The target is a fungal lectin, from Dikarya.

Target sequence: MTTPKFTLTNAHTDHLPLPQNPLTGEAFTLTAKPRSDIWRTPATAGGRDDFTAPIYATRIPLKSFNRLKVTISADWKSQYAQGGLIFYYPDSTSPKTNSTNPVQWIKTGIEFEDNALFASVVVADPFSDWSLRPWGDSKITLEIERKRNGLWVYISGEGEGRSRGPFRQISWGFEGQDEGKEVVVGVFTAMPLPQEGAADGGELTVKFEGLELETI

Starting nanobody, numbered sequentially along the chain: EVQLVESGGRLVRTGGSLRLSCAASGFSLSDYNMGWFRQAPGKEREVVAAINSTNGSKWHADFVKGRFTISRDNAKNTVYLQMNSLKPEDTAVYYCAAVDVFESRSPDPEYYWGQGTQVTVSS

Here is the predicted structure of the unmutated complex.
């Protein structure tokens, strides 16, 4: 049995062990420390270029990607605390930036913003384009899925009004798939700001359950 | 407390060179985006150069490209602006600026500012 190899990047040195195969259905956690994020703005607007969040992900051919799904939960306490799915193009470039970080990426999950919980999706090509939807629950189920060569984000949860529904389409998500373009897909956790009142700024631990990766 | 202290501004001849320094205290340079701005008499403050905190990427305005270079020394907590091929049009007060990029998702964040240092380029 060939299992995609998942790789941890940007982790702090005392992170908890991760399963060798996160696709078995076993829950696991990923912890972020303050000043970690995934965000890019134009240089003339204060110039952010952050790709510093912990990521646990695998690299696959773009044309083989079909679906990625996970359920996440955390005790969300700091402004911009985040966790969810990450989908990025490791070899992407853009004439609009000199960045050595991936310039095309999608992240989706929960984000704590202005003392409330939101379902969040951010797409960069190469600058961040952010959508938020009120959510209110500390738990969410996220999917990134191929649908007739459109790349779609779905969200769902428990209770009324939270059946599986579309959140975002990225129409260019499969461009270059026939030319051997690759993608890195997996989970992330980010904690841009420290937790108020916590010694040493605290940390964010996100629990991931039921991680699934389908290929074709 | 975040503090920025610029130094190195002086009178210099056209074609000359000058290096400005910005000593930072109250934060680590690795946590903040840093920039140099300038303001000539009767003009709006304008960005000259910037350096990204996390990866060290540099940006320079077109009007100084090839002549000015921003750099930093994290051990000394100091940012520099090397200014070559100076022109009378470069005469301005130069300000060091810092922003904690994680404090805001705004594309136009609030900066911490130094006091400025005067650069005068004579004919």
């Amino acid at each position: 049995m060939t299992t995609p190899k998942f790789t941890l990047t940007n982790a702090h040195t005392d992170h908890l062990p991760l399963p060798q195969n996160p696709l078995t259905g076993e829950a696991f956690t990923l912890t972020a420390k303050p000043r970690s994020d995934i965000w890019r703005t134009p240089a003339t607007a204060g110039g952010r270029d952050d790709f510093t969040a912990p990521i646990y992900a695998t690299r696959i051919p773009l044309k083989s990607f079909n679906r990625l799904k996970v359920t996440i939960s955390a005790d969300w306490k700091s402004q911009y605390a985040q966790g969810g799915l990450i989908f990025y193009y490791p070899d992407s470039t853009s004439p609009k930036t000199n960045s050595t970080n991936p310039v095309q990426w999608i992240k989706t999950g929960i984000e704590f913003e202005d003392n409330a919980l939101f379902a969040s999706v951010v797409v960069a090509d190469p600058f961040s384009d952010w959508s938020l939807r009120p959510w209110g629950d500390s738990k969410i189920t996220l999917e990134i899925e191929r649908k007739r060569n459109g790349l779609w984000v779905y969200i769902s949860g428990e209770g009324e009004g939270r059946s599986r529904g579309p959140f975002r389409q990225i129409s260019w998500g499969f461009e270059g798939q026939d030319e051997g373009k690759e993608v890195v897909v997996g989970v992330f956790t980010a904690m841009p700001l420290p937790q108020e009142g916590a010694a040493d700024g605290g940390e964010l631990t996100v629990k991931f359950e039921g991680l699934e990766l389908e290929t074709i | 407390e975040v503090q920025l202290v610029e130094s190195g501004g002086r009178l210099v001849r056209t074609g000359g060179s000058l290096r400005l320094s910005c000593a930072a205290s109250g934060f680590s340079l690795s946590d903040y985006n840093m920039g140099w701005f300038r303001q000539a008499p009767g003009k709006e403050r304008e960005v000259v150069a910037a350096i990204n905190s996390t990866n060290g990427s540099k940006w320079h305005a077109d009007f100084v490209k090839g002549r000015f270079t921003i750099s930093r020394d994290n051990a000394k907590n100091t940012v520099y602006l090397q200014m070559n091929s100076l022109k009378p049009e470069d005469t301005a007060v130069y300000y060091c600026a810092a922003v904690d990029v994680f404090e805001s998702r705004s594309p136009d964040p609030e900066y911490y500012w130094g006091q400025g240092t005067q650069v005068t380029v004579s004919s």

The structures and binding effects here are all model predictions, so experiments might tell a different story.

## Round 1: E103->R and R105->D

We begin with E103->R and R105->D, both in the binder's CDR3 loop, and predicted affinity falls. The original R105 forms salt bridges with the target's D37 and E111 and rests against its W39, Y80 and W130, while E103 only grazes the surface. With both charges reversed, the binder has no reliable placement. We can't tell which change is responsible, and we keep the starting design.

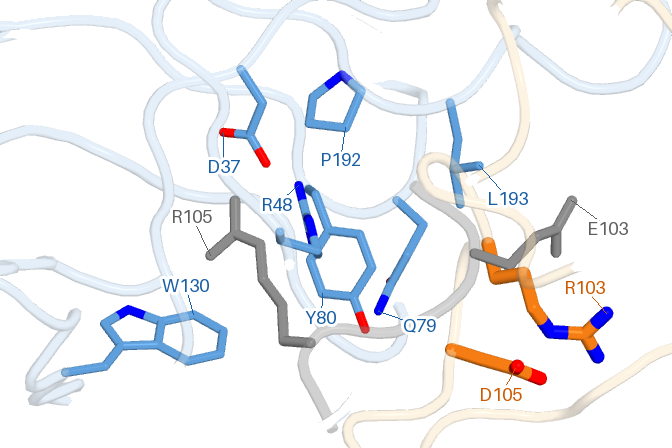
E103->R and R105->D overlaid on the earlier pose near target D37, R48, Y80 and W130, with old side chains gray, new ones orange and target residues blue. Each close-up shows one of several predicted models, with close polar atoms joined by dashes; only those that persist from model to model count as bonds in the text.

## Round 2: T54->N

The T54->N variant, changed in CDR2, is predicted to bind about as tightly as the running best. Threonine brushes the target's D49 and D50, whereas asparagine hydrogen-bonds to D50, and nearby binder residues pick up contacts too. Exposed polar groups must give up water to pair, which may be why we see no net gain. T54 stays.

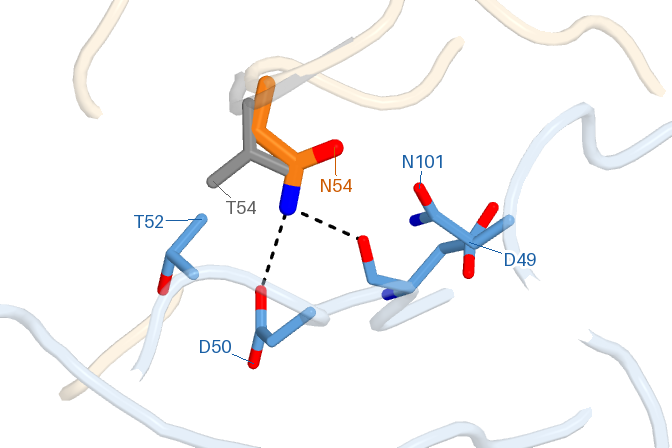
T54->N beside target D49 and D50.

## Round 3: R105->Q

As for R105->Q in CDR3, the modelled binding is tighter. Arginine has its two salt bridges, but it also sits near the target's positive R48 and K107. Neutral glutamine gives up the bridges, stays against target W39 and W130, and hydrogen-bonds to R48, so relief of charge repulsion is a plausible explanation.

The whole pose shifts as well. Binder N52 and E103 gain hydrogen bonds to the target's G46 backbone and Y80, respectively, while binder N33, W59 and V101 lose contacts. We carry Q105 forward.

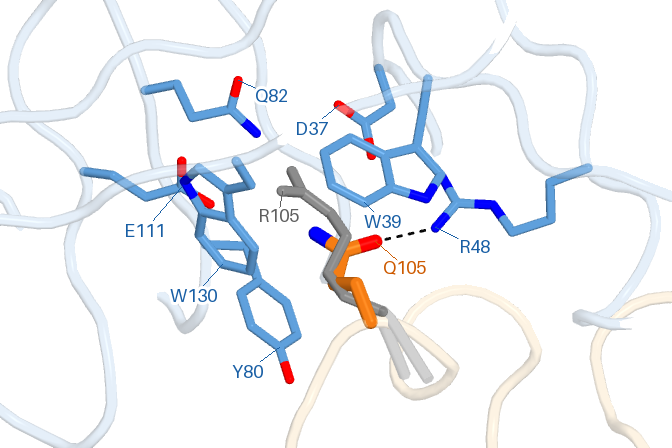
R105->Q among target D37, W39, R48, E111 and W130.

## Round 4: A50->L and S53->W

The binder bearing A50->L and S53->W is expected to stick less well than the running best. Neither original CDR2 residue touches the target consistently, and with both enlarged, no dependable pose emerges. We have no contacts to separate their effects, and we drop the pair.

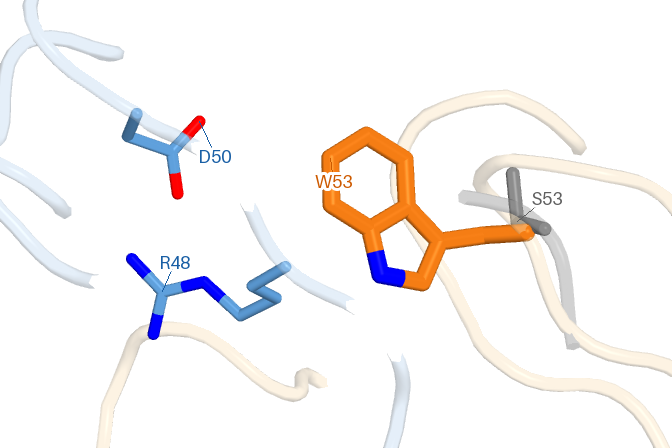
S53->W from the paired changes, overlaid on the earlier pose near target R48 and D50.

## Round 5: S53->W

If we make S53->W alone, predicted recognition deteriorates sharply. Serine has no lasting contact here, yet tryptophan leaves the binder's placement uncertain. Perhaps the large ring crowds the interface or distorts CDR2: a position without contacts need not have room to spare. We keep serine.

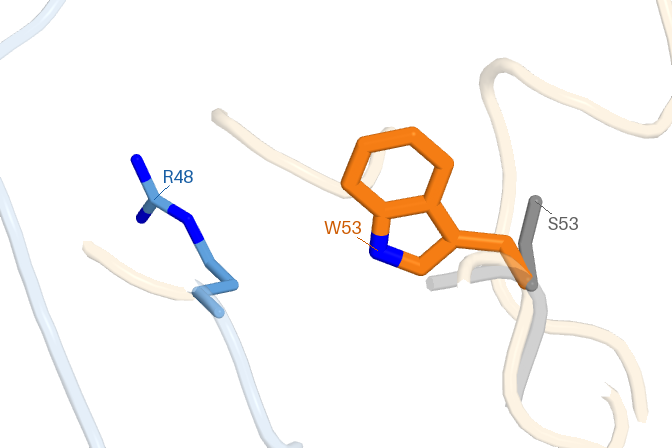
S53->W overlaid on the earlier pose beside target R48.

## Round 6: E103->K

With E103->K in CDR3, computed affinity is severely compromised. Glutamate lies against the target's Y80 and hydrogen-bonds to it, while the lysine variant has no convincing pose. Lysine cannot accept a hydrogen bond as glutamate can, and its positive charge may be unwelcome here. That hints at one source of trouble in round 1. E103 stays.

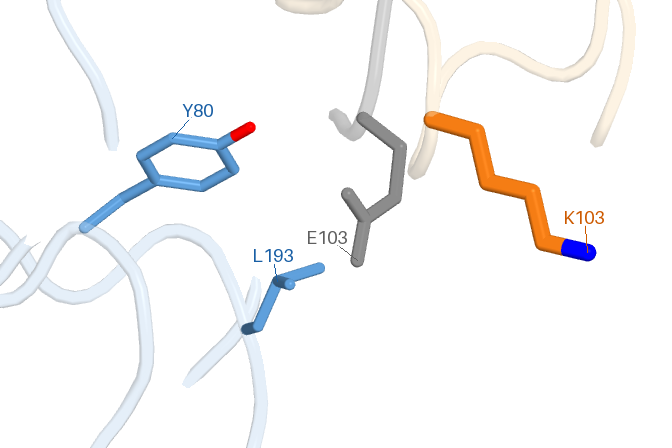
E103->K near target Y80 and L193.

## Round 7: N55->W

The N55->W variant is predicted to bind far less tightly than the running best. In the current pose, this CDR2 asparagine skims the target's A43, G46 and G47. Tryptophan yields no trustworthy arrangement, possibly because it is too bulky to lie beside that loop. We retain asparagine.

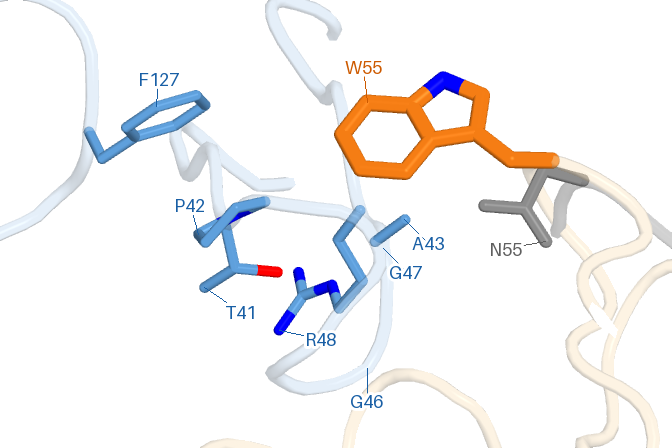
N55->W by the target loop containing A43, G46, G47 and R48.

## Round 8: F102->N

Turning to F102->N, we find much looser binding in the model. This CDR3 phenylalanine nestles against the target's R35, D37, R48, P192 and L193. With asparagine, the binder cannot be placed with confidence. A small polar group is probably a poor partner for proline, leucine and the hydrocarbon stretches of the arginines. We discard the change.

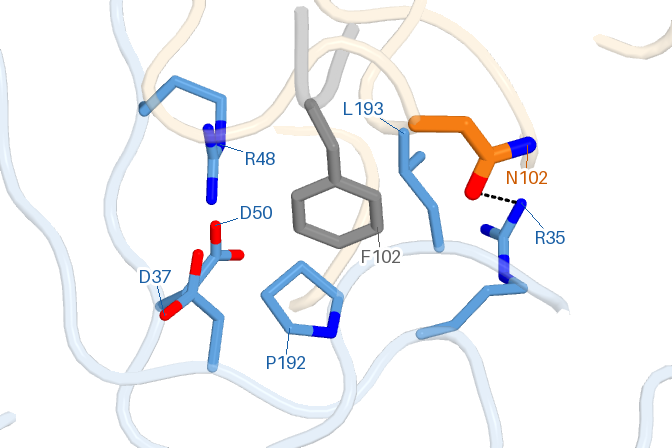
F102->N amid target R35, D37, R48, P192 and L193.

## Round 9: N33->Q and A50->L

Carrying N33->Q in CDR1 and A50->L in CDR2, the binder is predicted to stick better than the running best. Neither old residue has a steady contact. Now Q33 grazes the target's A43 and G46, and L50 leans on its T44. Binder N52 and N55 gain hydrogen bonds to the target's G47 backbone, and binder W59 meets A43 again, although Q105 loses touch with target W130.

A closer fit to this target loop seems the likely benefit, but we can't credit either change alone. Both go forward, including the leucine we dropped when it came with W53.

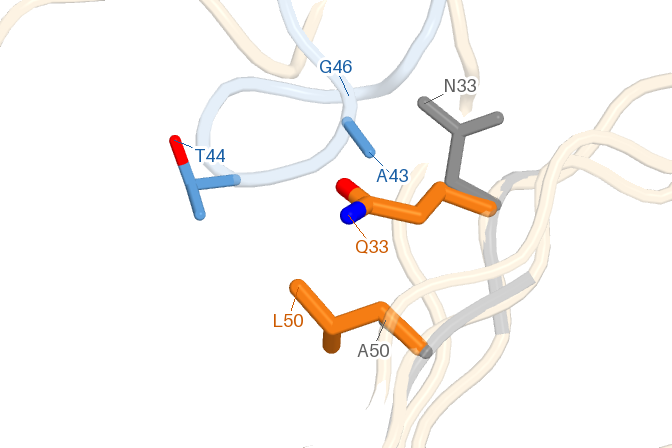
N33->Q and A50->L near target A43, T44 and G46, with the old binder overlaid on the new pose.

## Round 10: N55->I

Should we make N55->I, recognition is expected to deteriorate greatly. The CDR2 asparagine now hydrogen-bonds to the backbone of target G47. Isoleucine's side chain cannot do that and finds no stable contact, and binder W59 also comes away from target A43. Together with round 7, this suggests that a compact polar residue suits the position. N55 stays.

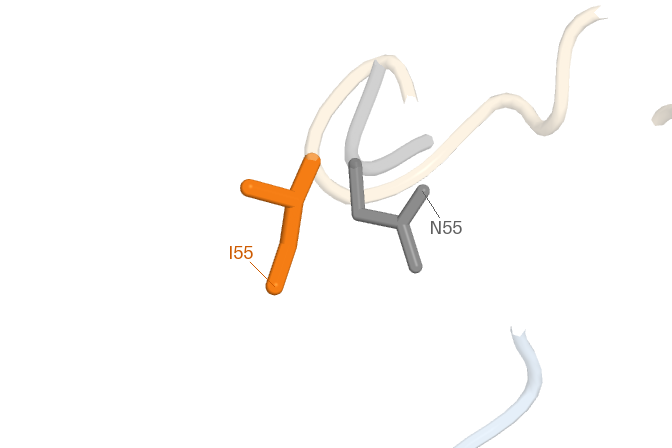
N55->I, with the old binder overlaid on the new pose and no target residue close enough to draw.

## Round 11: F102->L

For F102->L, predicted affinity drops steeply. Of the target patch that phenylalanine covers, leucine keeps only L193. The target's R35 also loses its packing with binder D31 and its salt bridge with binder D100, while binder Q33 gains a hydrogen bond to the target's A43 backbone. Being hydrophobic is apparently not enough here, and we reject leucine.

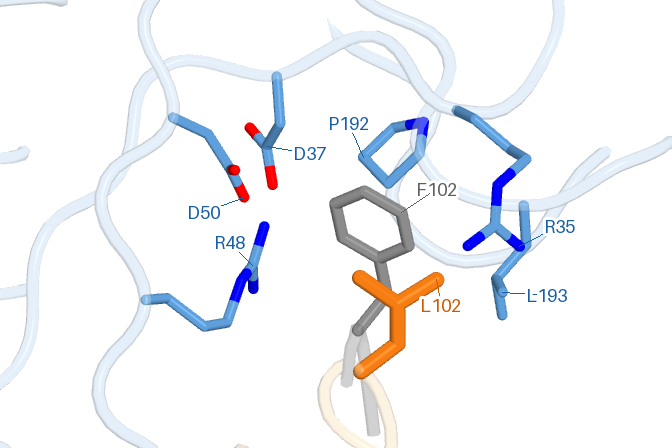
F102->L facing target R35, D37, P192 and L193.

## Round 12: F102->M

The F102->M variant is computed to bind more tightly than the running best. Methionine loses phenylalanine's contact with target R48 but keeps R35, D37, P192 and L193, and binder Q105 settles against target Y80 and W130. A flexible, unbranched nonpolar chain may span this patch in a way that the shorter leucine and asparagine cannot. We adopt M102.

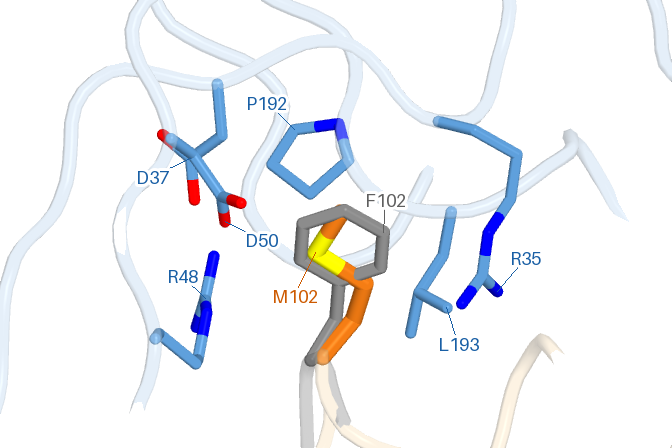
F102->M among target R35, D37, R48, P192 and L193.

## Round 13: S57->L

As for S57->L in CDR2, modelled binding is much like that of the running best. Serine touches the target's G47, and leucine reaches both G47 and A43. The added contact brings no clear benefit, so we stay with serine.

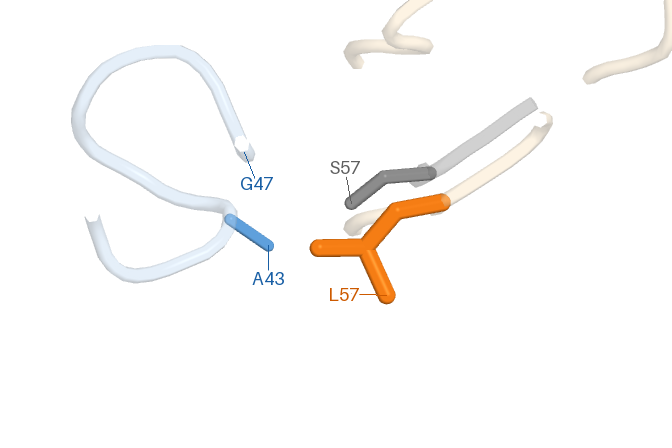
S57->L alongside target A43 and G47.

## Round 14: S104->Y

The binder bearing S104->Y is predicted to stick far worse than the running best. This CDR3 serine makes only glancing contact with the target's A45 and R48, and tyrosine leaves the pose unresolved. The ring may simply not fit between the two loops. We keep S104.

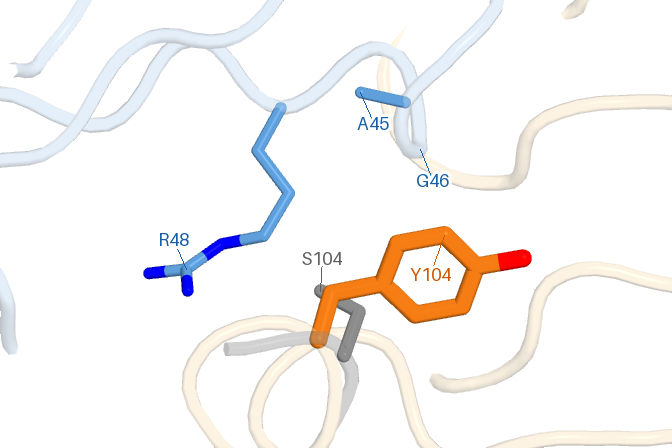
S104->Y near target A45, G46 and R48.

## Round 15: Q33->I

If we make Q33->I in CDR1, predicted recognition improves. Glutamine only brushes the target's A43, A45 and G46, whereas isoleucine sits against G46. Glycine leaves its backbone accessible, and a compact nonpolar side chain may cover it better than a mobile polar one. I33 joins the running best.

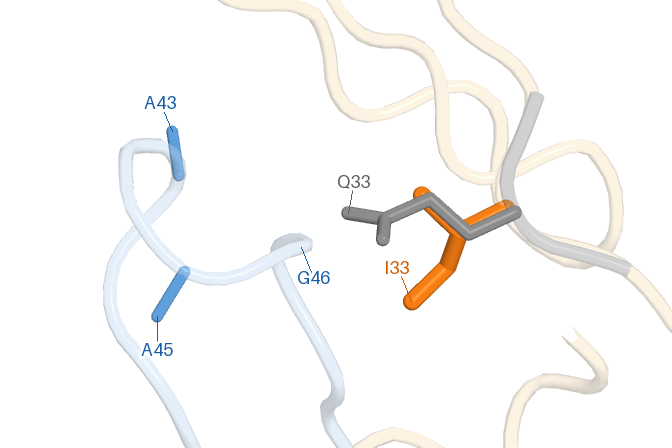
Q33->I beside target A43, A45 and G46.

## Round 16: V101->Y

With V101->Y in CDR3, computed affinity suffers badly. Like valine, tyrosine lies against the target's R48 and hydrogen-bonds to it through its own backbone. It even adds packing and a hydrogen bond with target D50, so the contacts don't explain the loss. Valine stays.

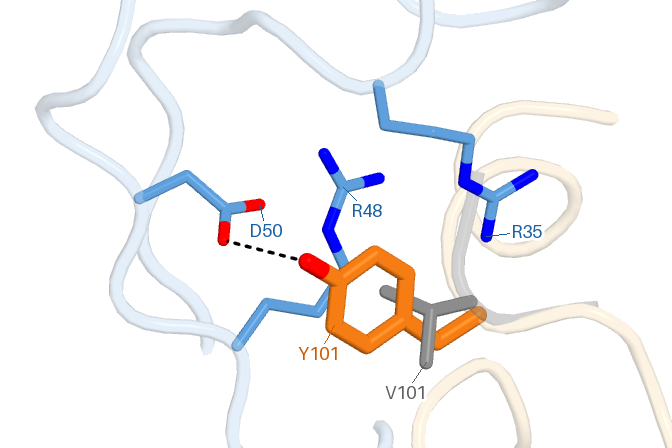
V101->Y near target R35, R48 and D50.

## Round 17: V101->K

The V101->K variant is expected to bind about as tightly as the running best. Lysine preserves valine's contacts with target R48 and adds a salt bridge to target D50, while binder N52 gains packing on target G47. The cost of taking a charge out of water may offset those gains. We keep valine.

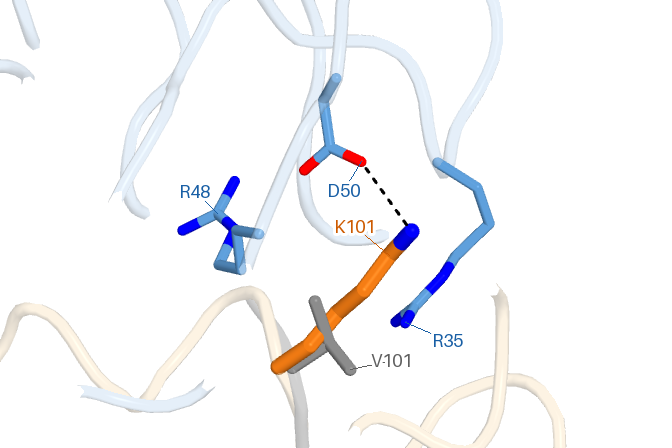
V101->K near target R35, R48 and D50.

## The overall best and what this target wants

Our best design is the one from round 15. It differs from the start by N33->I, A50->L, F102->M and R105->Q, and it is predicted to bind far better, though confidence in its modelled interface is only moderate.

Final sequence: EVQLVESGGRLVRTGGSLRLSCAASGFSLSDYIMGWFRQAPGKEREVVALINSTNGSKWHADFVKGRFTISRDNAKNTVYLQMNSLKPEDTAVYYCAAVDVMESQSPDPEYYWGQGTQVTVSS

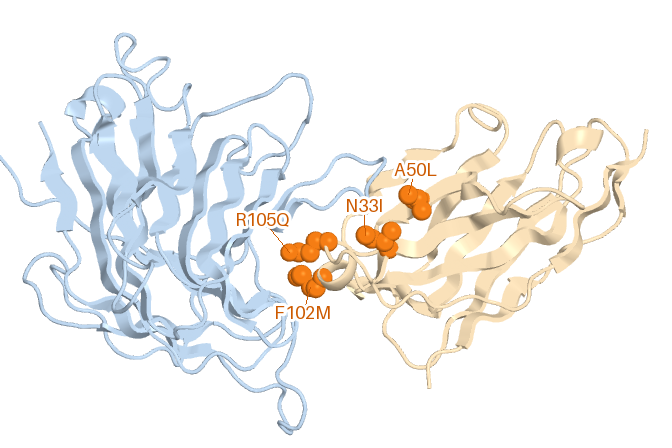
The whole final complex, with the target pale blue, the binder pale orange and the side chains that differ from the start as orange spheres.

So what do the predictions favor? In CDR3, they favor a nonpolar side chain with enough reach at 102, methionine being the best tried, to span the target's R35, D37, P192 and L193. At 105 they prefer neutral glutamine, which hydrogen-bonds to target R48 and lies against W39, Y80 and W130. Around these, binder D31 and D100 form salt bridges with target R35, V101 holds target R48, and E103 rests on target L193.

Along the target's loop from A43 to G47, they favor a mixture. Binder I33 and W59 supply nonpolar packing, while the small amides of N52 and N55 hydrogen-bond to the backbone. L50 belongs to a favorable pair of changes, but its own contribution is unresolved.

They argue against bulky aromatics at binder positions 53, 55, 101 and 104, isoleucine at 55, leucine or asparagine at 102, and a positive charge at 103. Extra contacts alone bring no predicted gain at 54, 57 or 101. What the predictions reward is a side chain whose size, shape and charge suit the patch it faces.